Interviewer: The target is the hydrogenase maturation factor HypA: MHEMALTQNIIEIVEEQCRRNHVNKVTDIWLEIGPLSCVEPDAITFCFDVYSKDTVMENCKIHFIPVPALAYCWHCEKTVKIKTHHDACPECGGVHLQKQGGDELRIKEIAVE

The starting nanobody, numbered sequentially along its chain, is: EVQLVESGGGLVQPGGSLTLSCAASGFTVSSYVMAWYRQAPGKKRELVAAIATGGIKMYMDSVKGRFTISRDNAKNSVYLQMNSLRAEDTAVYYCARKDPSNPDKLSWGQGTLVTVSS

Here is the predicted structure of the unmutated complex.
């Protein structure tokens, strides 16, 4: 369910970019994935196999790029890396963290014919 | 007035590298889809790479892994880093701005020649 909706949104974005650039076939896509996303790469790949049929992304190779989860620590006044939604600041142990990413799946780049 | 001025072209040996620059004026590059096209003798102008307003990069498969598009918003410029150049990359390279409401309407620079020859 969750991966299905994400996959459909990615295909829609890629189709728009292909339309804007007059290209008809995507060969590769690189997706950034963070540890907080709760996304299963195998489930995304399966959804792509199903929903990409008859689209510009049919038979497209999917590459997952791991990215760190980042949060701003208000006590340290800097960005720190975290591994889970519940982590404390690794430098001060404080819990006043503002999440700055790592919970999404994003398109980094695509290769086309 | 919208202007795109390409520079950085030249003669290079196969396997060599060049960086193309596109200086823009009359608009903000980050507000538009920007692209590099190339035209080899006797061929039609073709897309090489594009960068969307949100930063998604698109590459033709023939240049994937060898070319990198980027932009510098402070200098209002777009770049194409070309590595591992091959004879088939020989072309006039054009910087282009895409119209957000009409994808067939492009503003072009005058082009810069890249020649890859041993």
């Amino acid at each position: 369910m969750h991966e299905m909706a994400l996959t459909q949104n990615i295909i829609e974005i890629v189709e728009e970019q292909c339309r804007r650039n007059h290209v008809n076939k995507v060969t590769d896509i690189w997706l950034e994935i963070g540890p907080l996303s709760c996304v299963e790469p195998d489930a995304i790949t399966f959804c792509f196999d199903v929903y990409s049929k008859d689209t510009v992304m049919e038979n497209c190779k999917i590459h997952f790029i791991p990215v760190p989860a980042l949060a701003y620590c208000w006590h340290c006044e800097k960005t720190v890396k975290i591994k889970t939604h519940h982590d404390a600041c690794p430098e001060c142990g404080g819990v006043h963290l503002q999440k700055q990413g790592g919970d999404e799946l994003r398109i980094k780049e695509i290769a086309v014919e | 007035e919208v202007q795109l001025v390409e520079s950085g072209g030249g003669l290079v040996q196969p396997g060599g590298s060049l960086t193309l620059s596109c200086a823009a004026s009359g608009f903000t590059v980050s507000s538009y889809v920007m692209a590099w096209y190339r035209q080899a003798p006797g061929k039609k102008r073709e897309l090489v790479a594009a960068i969307a307003t949100g930063g998604i990069k698109m590459y033709m498969d023939s240049v994937k892994g060898r070319f990198t598009i980027s932009r510098d918003n402070a200098k209002n410029s777009v770049y194409l880093q070309m590595n591992s150049l091959r004879a088939e990359d020989t072309a006039v390279y054009y910087c282009a701005r895409k119209d957000p409401s009409n994808p067939d309407k492009l503003s072009w620079g005058q082009g810069t020649l890249v020649t890859v020859s041993s």

Designer: The structures are computed, so every effect on binding is a prediction rather than a measurement.

Interviewer: The first change is Y to W at position 59, in CDR2. The tyrosine rests against target E109 and forms backbone hydrogen bonds with I110 and V112. What happens?

Designer: Predicted affinity falls sharply, and no reliable binding pose emerges. The larger indole may not fit beside the paired backbones.

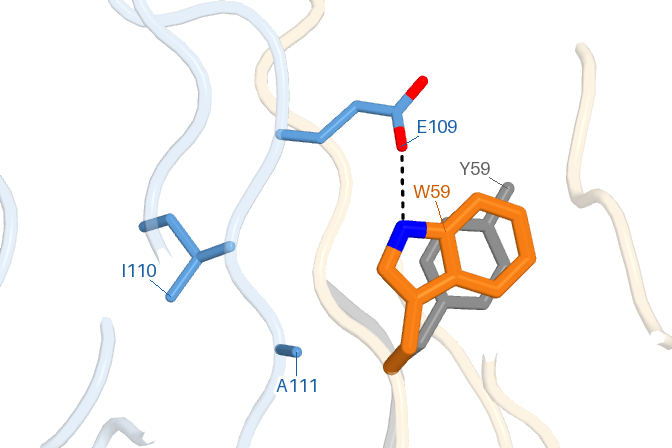
Y to W at position 59, with the old side chain gray, the new one orange, and target E109, I110 and A111 blue. Only one of the repeated predictions is pictured each time, with dashes for its possible hydrogen bonds; the description keeps to bonds found in a majority of the models.

Interviewer: What about A to V at position 52, a CDR2 residue that only grazes target Q17?

Designer: Predicted affinity is essentially unchanged. Valine packs against Q17, but binder M58 loses target C18 and V23, and binder K98 loses its bond to target R20. These shifts may cancel out, and the starting design remains the current lead.

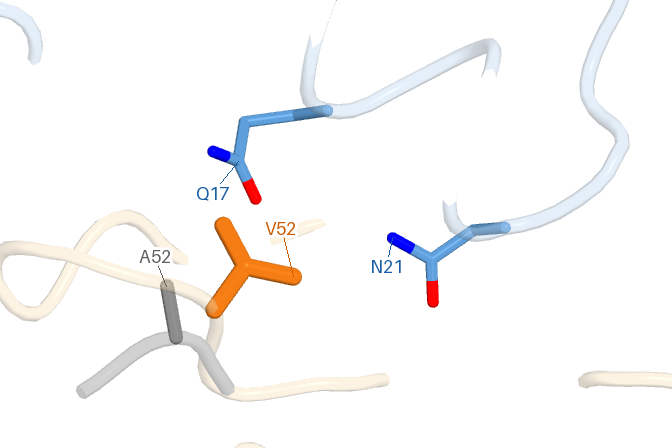
A to V at position 52, beside target Q17 and N21.

Interviewer: In CDR3, K98 hydrogen-bonds to target N21 and the backbone of R20. How does K to H at position 98 fare?

Designer: The predicted effect is strongly negative, with no dependable pose. Histidine is shorter and stiffer, so it probably cannot reach the same partners.

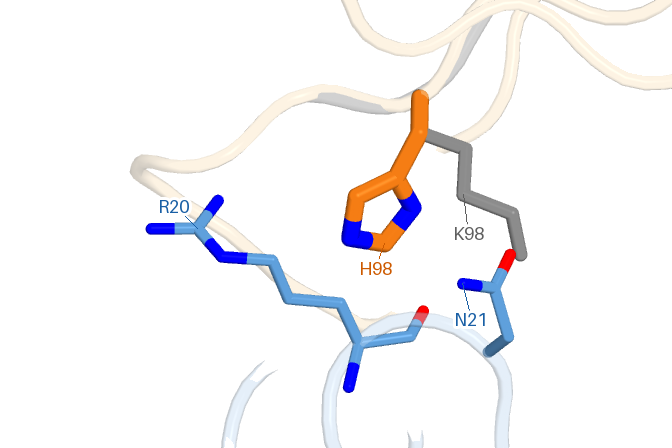
K to H at position 98, overlaid on the earlier pose with target R20 and N21.

Interviewer: CDR2's M58 lies against target Q17, C18, N21, V23, I110 and V112. What does M to L at position 58 do?

Designer: Predicted affinity rises, and this variant becomes the current lead. Leucine packs against just N21, I110 and V112. Its branched, less flexible side chain may sit better between the target's helix and strand.

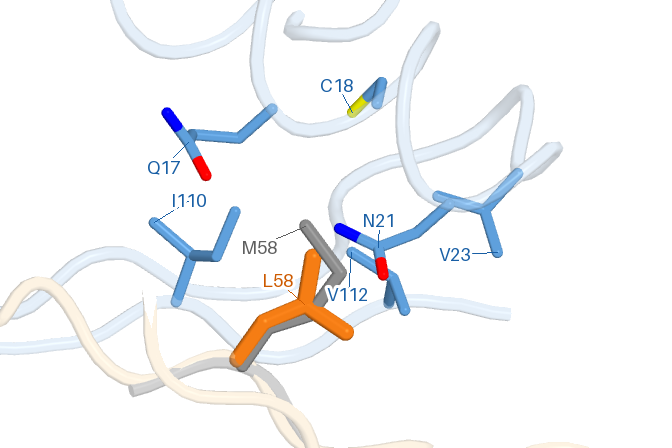
M to L at position 58, among target Q17, C18, N21, V23, I110 and V112.

Interviewer: Next door, K57 pairs its backbone with target K108 and I110. What follows from K to T at position 57?

Designer: The modelled interface deteriorates badly, leaving the binder's placement uncertain. Threonine could make the same backbone bonds, so those contacts don't explain the loss.

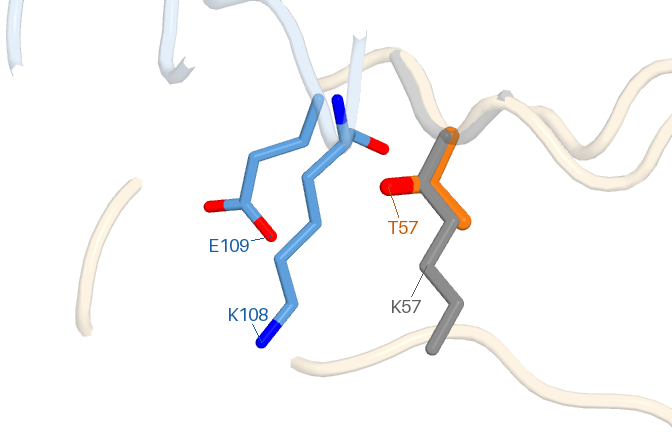
K to T at position 57, overlaid on the earlier pose with target K108 and E109.

Interviewer: With L58 in place, binder A52 still just brushes target Q17. What does A to V at position 52 do now?

Designer: Predicted affinity falls steeply, and no convincing complex forms. The same change is neutral alongside M58, so perhaps flexible methionine accommodates extra bulk that leucine cannot.

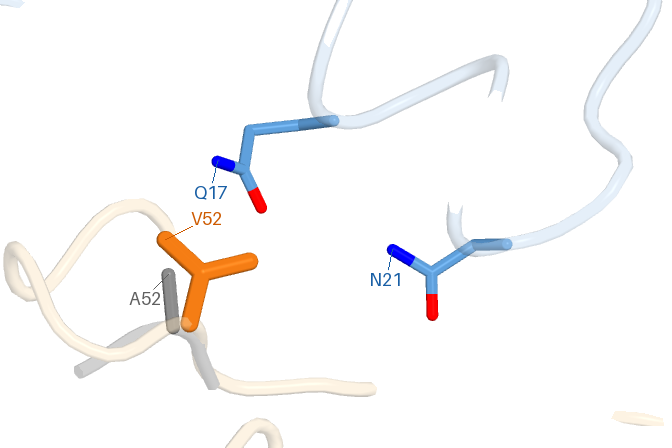
A to V at position 52, near target Q17 and N21.

Interviewer: And K to P at position 57, where the binder's backbone bonds to target K108 and I110?

Designer: The predicted effect is severely negative, without a credible pose. Proline lacks a backbone amide hydrogen and constrains the chain, which likely disrupts the strand pairing.

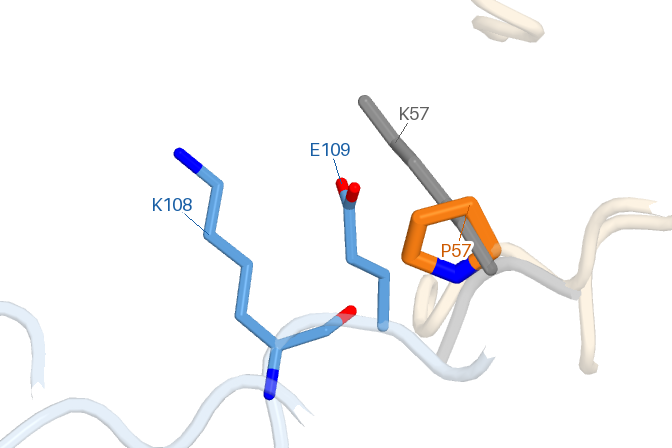
K to P at position 57, overlaid on the earlier pose with target K108 and E109.

Interviewer: CDR3's P100 makes a backbone hydrogen bond to target R20. What about P to I at position 100?

Designer: Predicted affinity falls a long way, and the binder has no settled position. A bulky, branched hydrophobe may suit neither the loop's shape nor the charged arginine nearby.

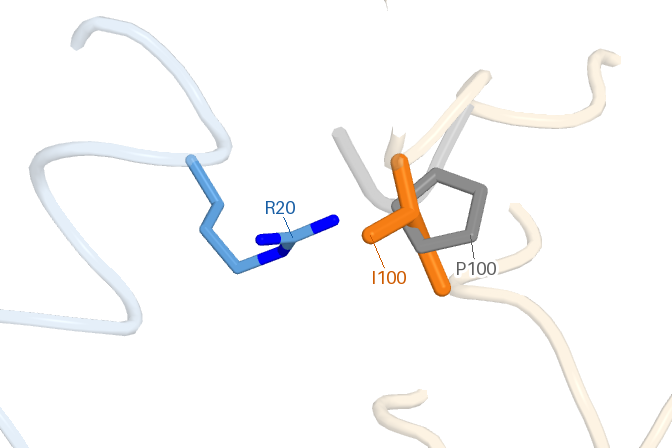
P to I at position 100, overlaid on the earlier pose with target R20.

Interviewer: In CDR2, G55 hardly meets target K108. How does G to R at position 55 turn out?

Designer: The modelled interface deteriorates greatly, with no trustworthy pose. The turn may need glycine's flexibility, or target R106 and K108 may repel the added positive charge.

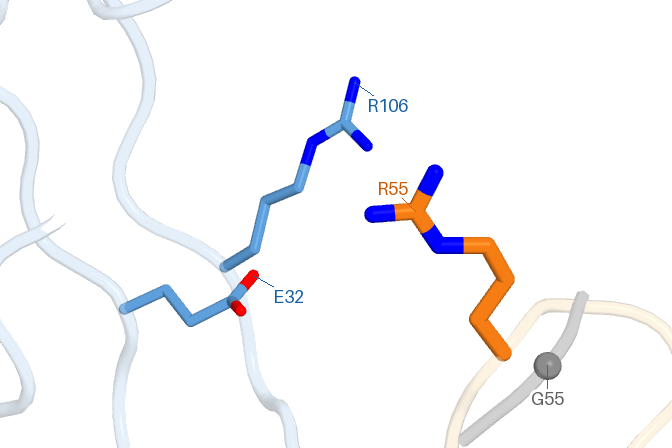
G to R at position 55, with target E32 and R106.

Interviewer: Back at the lysine that bonds to target R20 and N21, what comes of K to T at position 98?

Designer: A large fall in predicted affinity, and no clear docking arrangement. Threonine can hydrogen-bond, but is probably too short to span this gap.

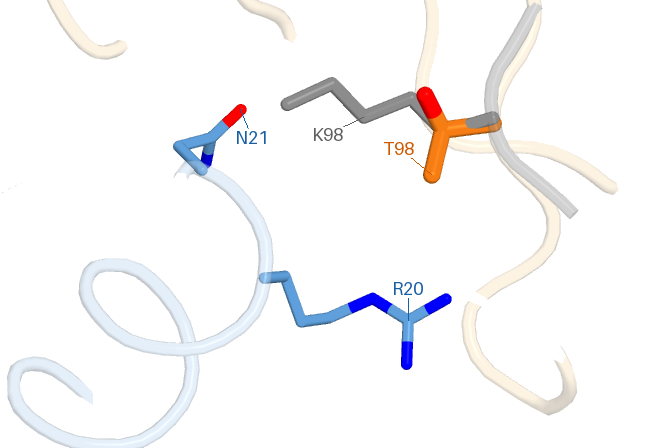
K to T at position 98, overlaid on the earlier pose with target R20 and N21.

Interviewer: And K to S at position 98, with those same bonds at stake?

Designer: Again the predicted effect is strongly negative and the pose unresolved. Serine has no branch, which points toward insufficient reach as the shared problem.

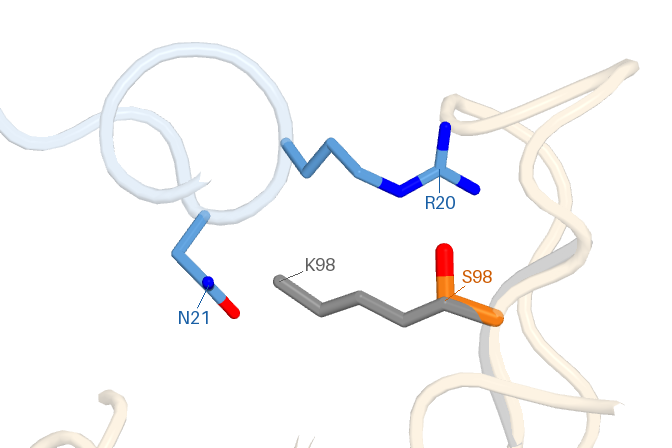
K to S at position 98, overlaid on the earlier pose with target R20 and N21.

Interviewer: How about K to Q at position 98, again replacing the partner of target R20 and N21?

Designer: Predicted affinity holds about level. Glutamine loses the N21 bond but keeps the one to R20's backbone and packs against that residue, suggesting that a long, flexible donor suffices. Binder K64 also switches its salt bridge from target D28 to E109. The current lead keeps K98.

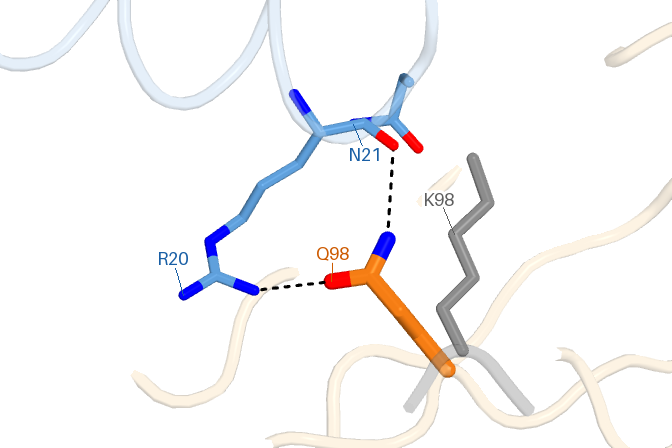
K to Q at position 98, beside target R20 and N21.

Interviewer: Binder Y59 leans on target E109 while its backbone pairs with I110 and V112. What does Y to A at position 59 give?

Designer: Predicted affinity falls heavily, with no reliable placement. Since tryptophan also fares badly, the site seems to need a side chain of about tyrosine's size and shape.

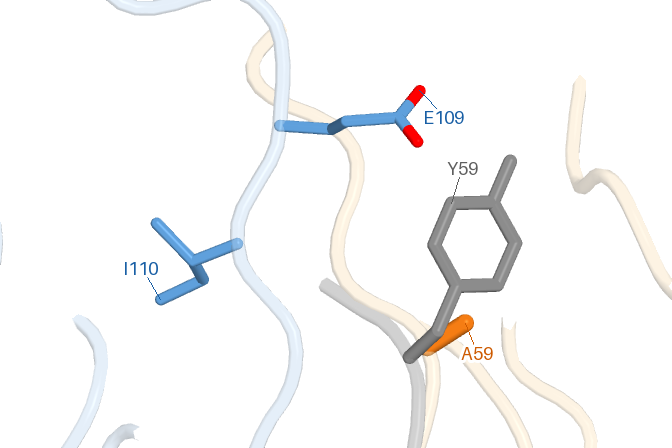
Y to A at position 59, overlaid on the earlier pose with target E109 and I110.

Interviewer: What about P to N at position 100, where proline's backbone bonds to target R20?

Designer: The predicted effect is positive, making this the current lead. Asparagine only skims R20, while binder K64 trades its salt bridge with target D28 for one with E109. The contacts don't clearly explain the gain, though a small polar residue may suit this loop better than proline or isoleucine.

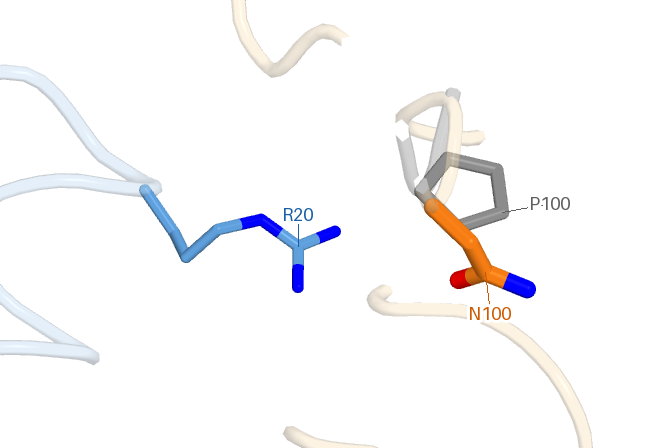
P to N at position 100, beside target R20.

Interviewer: Binder L58 touches target N21, I110 and V112. What happens with L to M at position 58?

Designer: Predicted affinity falls, so leucine stays. Methionine regains target Q17, C18 and V23, which suggests that fit matters more here than breadth of contact.

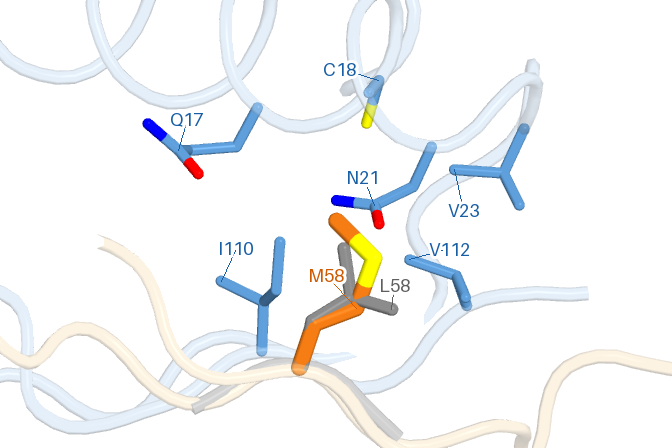
L to M at position 58, among target Q17, C18, N21, V23, I110 and V112.

Interviewer: With N100 present, binder K98 still bonds to target R20 and N21. How does K to S at position 98 fare here?

Designer: The modelled interface again deteriorates severely, leaving no dependable pose. The altered loop apparently cannot make up for serine's short reach.

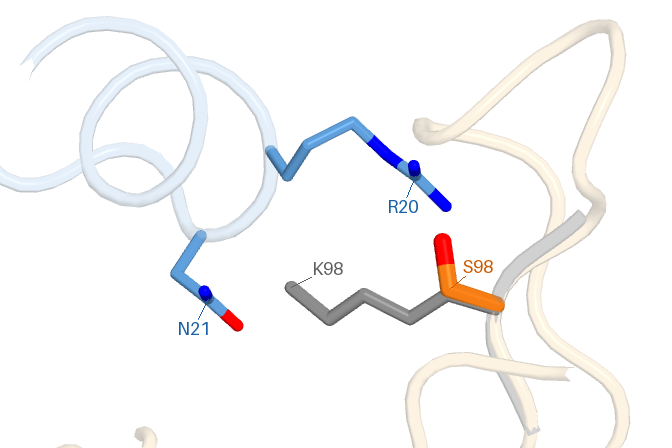
K to S at position 98, overlaid on the earlier pose with target R20 and N21.

Interviewer: Consider K to Q at position 57, the backbone partner of target K108 and I110. What is the result?

Designer: The predicted effect is heavily negative, and the docking is uncertain. Length and polarity seem insufficient here; lysine's positive charge near target E109 may matter.

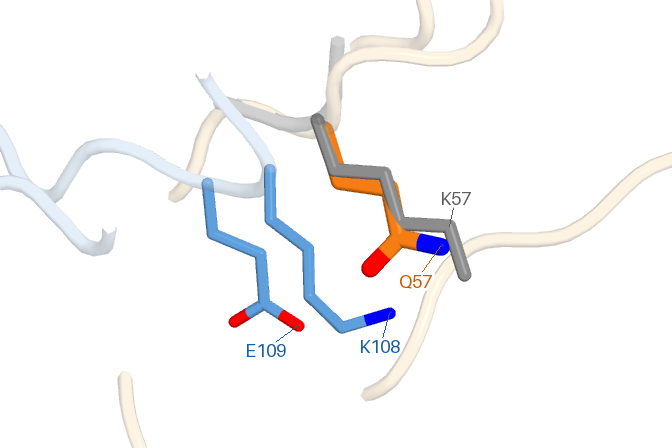
K to Q at position 57, overlaid on the earlier pose with target K108 and E109.

Interviewer: And K to W at position 57, within that same backbone pairing?

Designer: Predicted affinity falls sharply. Yet tryptophan keeps the pairing and packs against target K108 and E109, while binder T53 and D61 gain hydrogen bonds to target Q17 and T27, respectively. Binder K64 loses its salt bridge to E109, and binder D99 its backbone bond to target R20. Those losses, or the missing charge, may outweigh the gains.

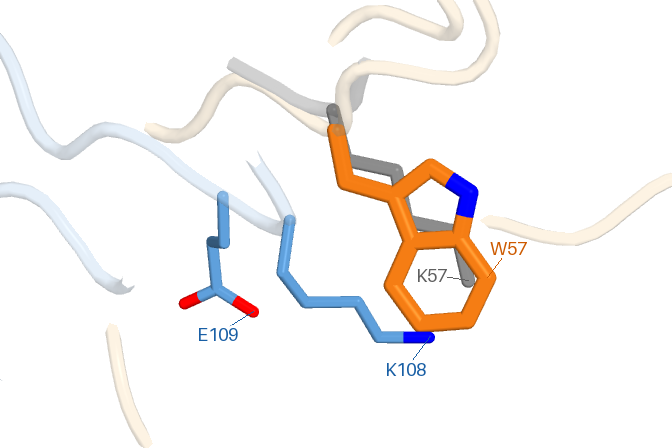
K to W at position 57, beside target K108 and E109.

Interviewer: In CDR1, V33 makes only glancing contact with target R20 and N21. What does V to E at position 33 do?

Designer: The modelled interface improves, and this variant becomes the current lead. Glutamate forms a salt bridge with R20 and a hydrogen bond with N21, plausibly supplying the polar partner that valine cannot. Elsewhere, binder M60 gains packing against target V23, and binder D61 bonds to target T27. Binder K64 leaves target W30 and E109 to pair with D28.

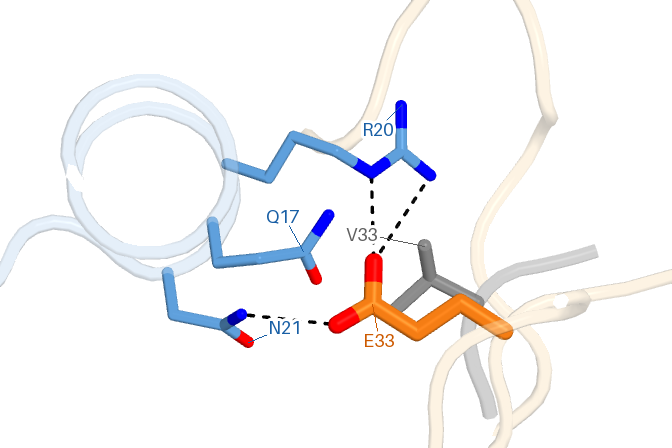
V to E at position 33, with target Q17, R20 and N21.

Interviewer: Which design comes out best overall?

Designer: That one, combining V to E at position 33, M to L at position 58 and P to N at position 100. Its predicted affinity is far above the start's, and its interface is modelled with confidence.

Its sequence is: EVQLVESGGGLVQPGGSLTLSCAASGFTVSSYEMAWYRQAPGKKRELVAAIATGGIKLYMDSVKGRFTISRDNAKNSVYLQMNSLRAEDTAVYYCARKDNSNPDKLSWGQGTLVTVSS

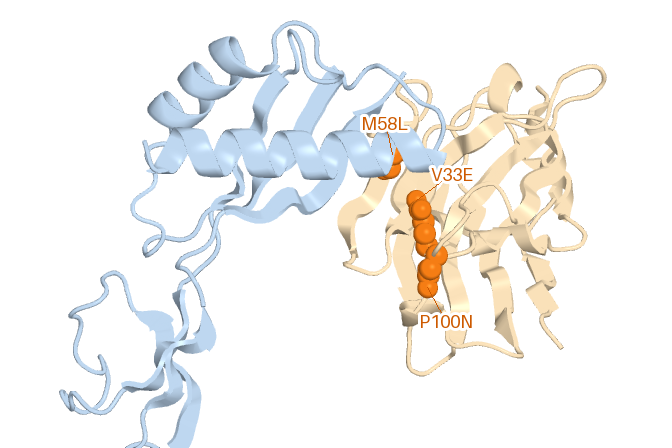
The final complex, with the target pale blue, the binder pale orange and the changed side chains as orange spheres.

Interviewer: So what does HypA want from a binder?

Designer: The predictions favor a binder strand whose positions 57, 59 and 61 pair with the backbone of target K108, I110 and V112. Side chains matter there too: lysine at 57 and tyrosine at 59 beside target E109, and a compact hydrophobic leucine at 58 between helix and strand.

Around target R20 and N21, they favor polar partners: glutamate at binder position 33, a long hydrogen-bond donor such as lysine or glutamine at 98, and asparagine at 100, whose backbone bonds to R20 in the final model.

On the binder, they argue against short side chains or histidine at 98, isoleucine at 100, arginine at 55, replacing K57 or Y59, and combining V52 with L58.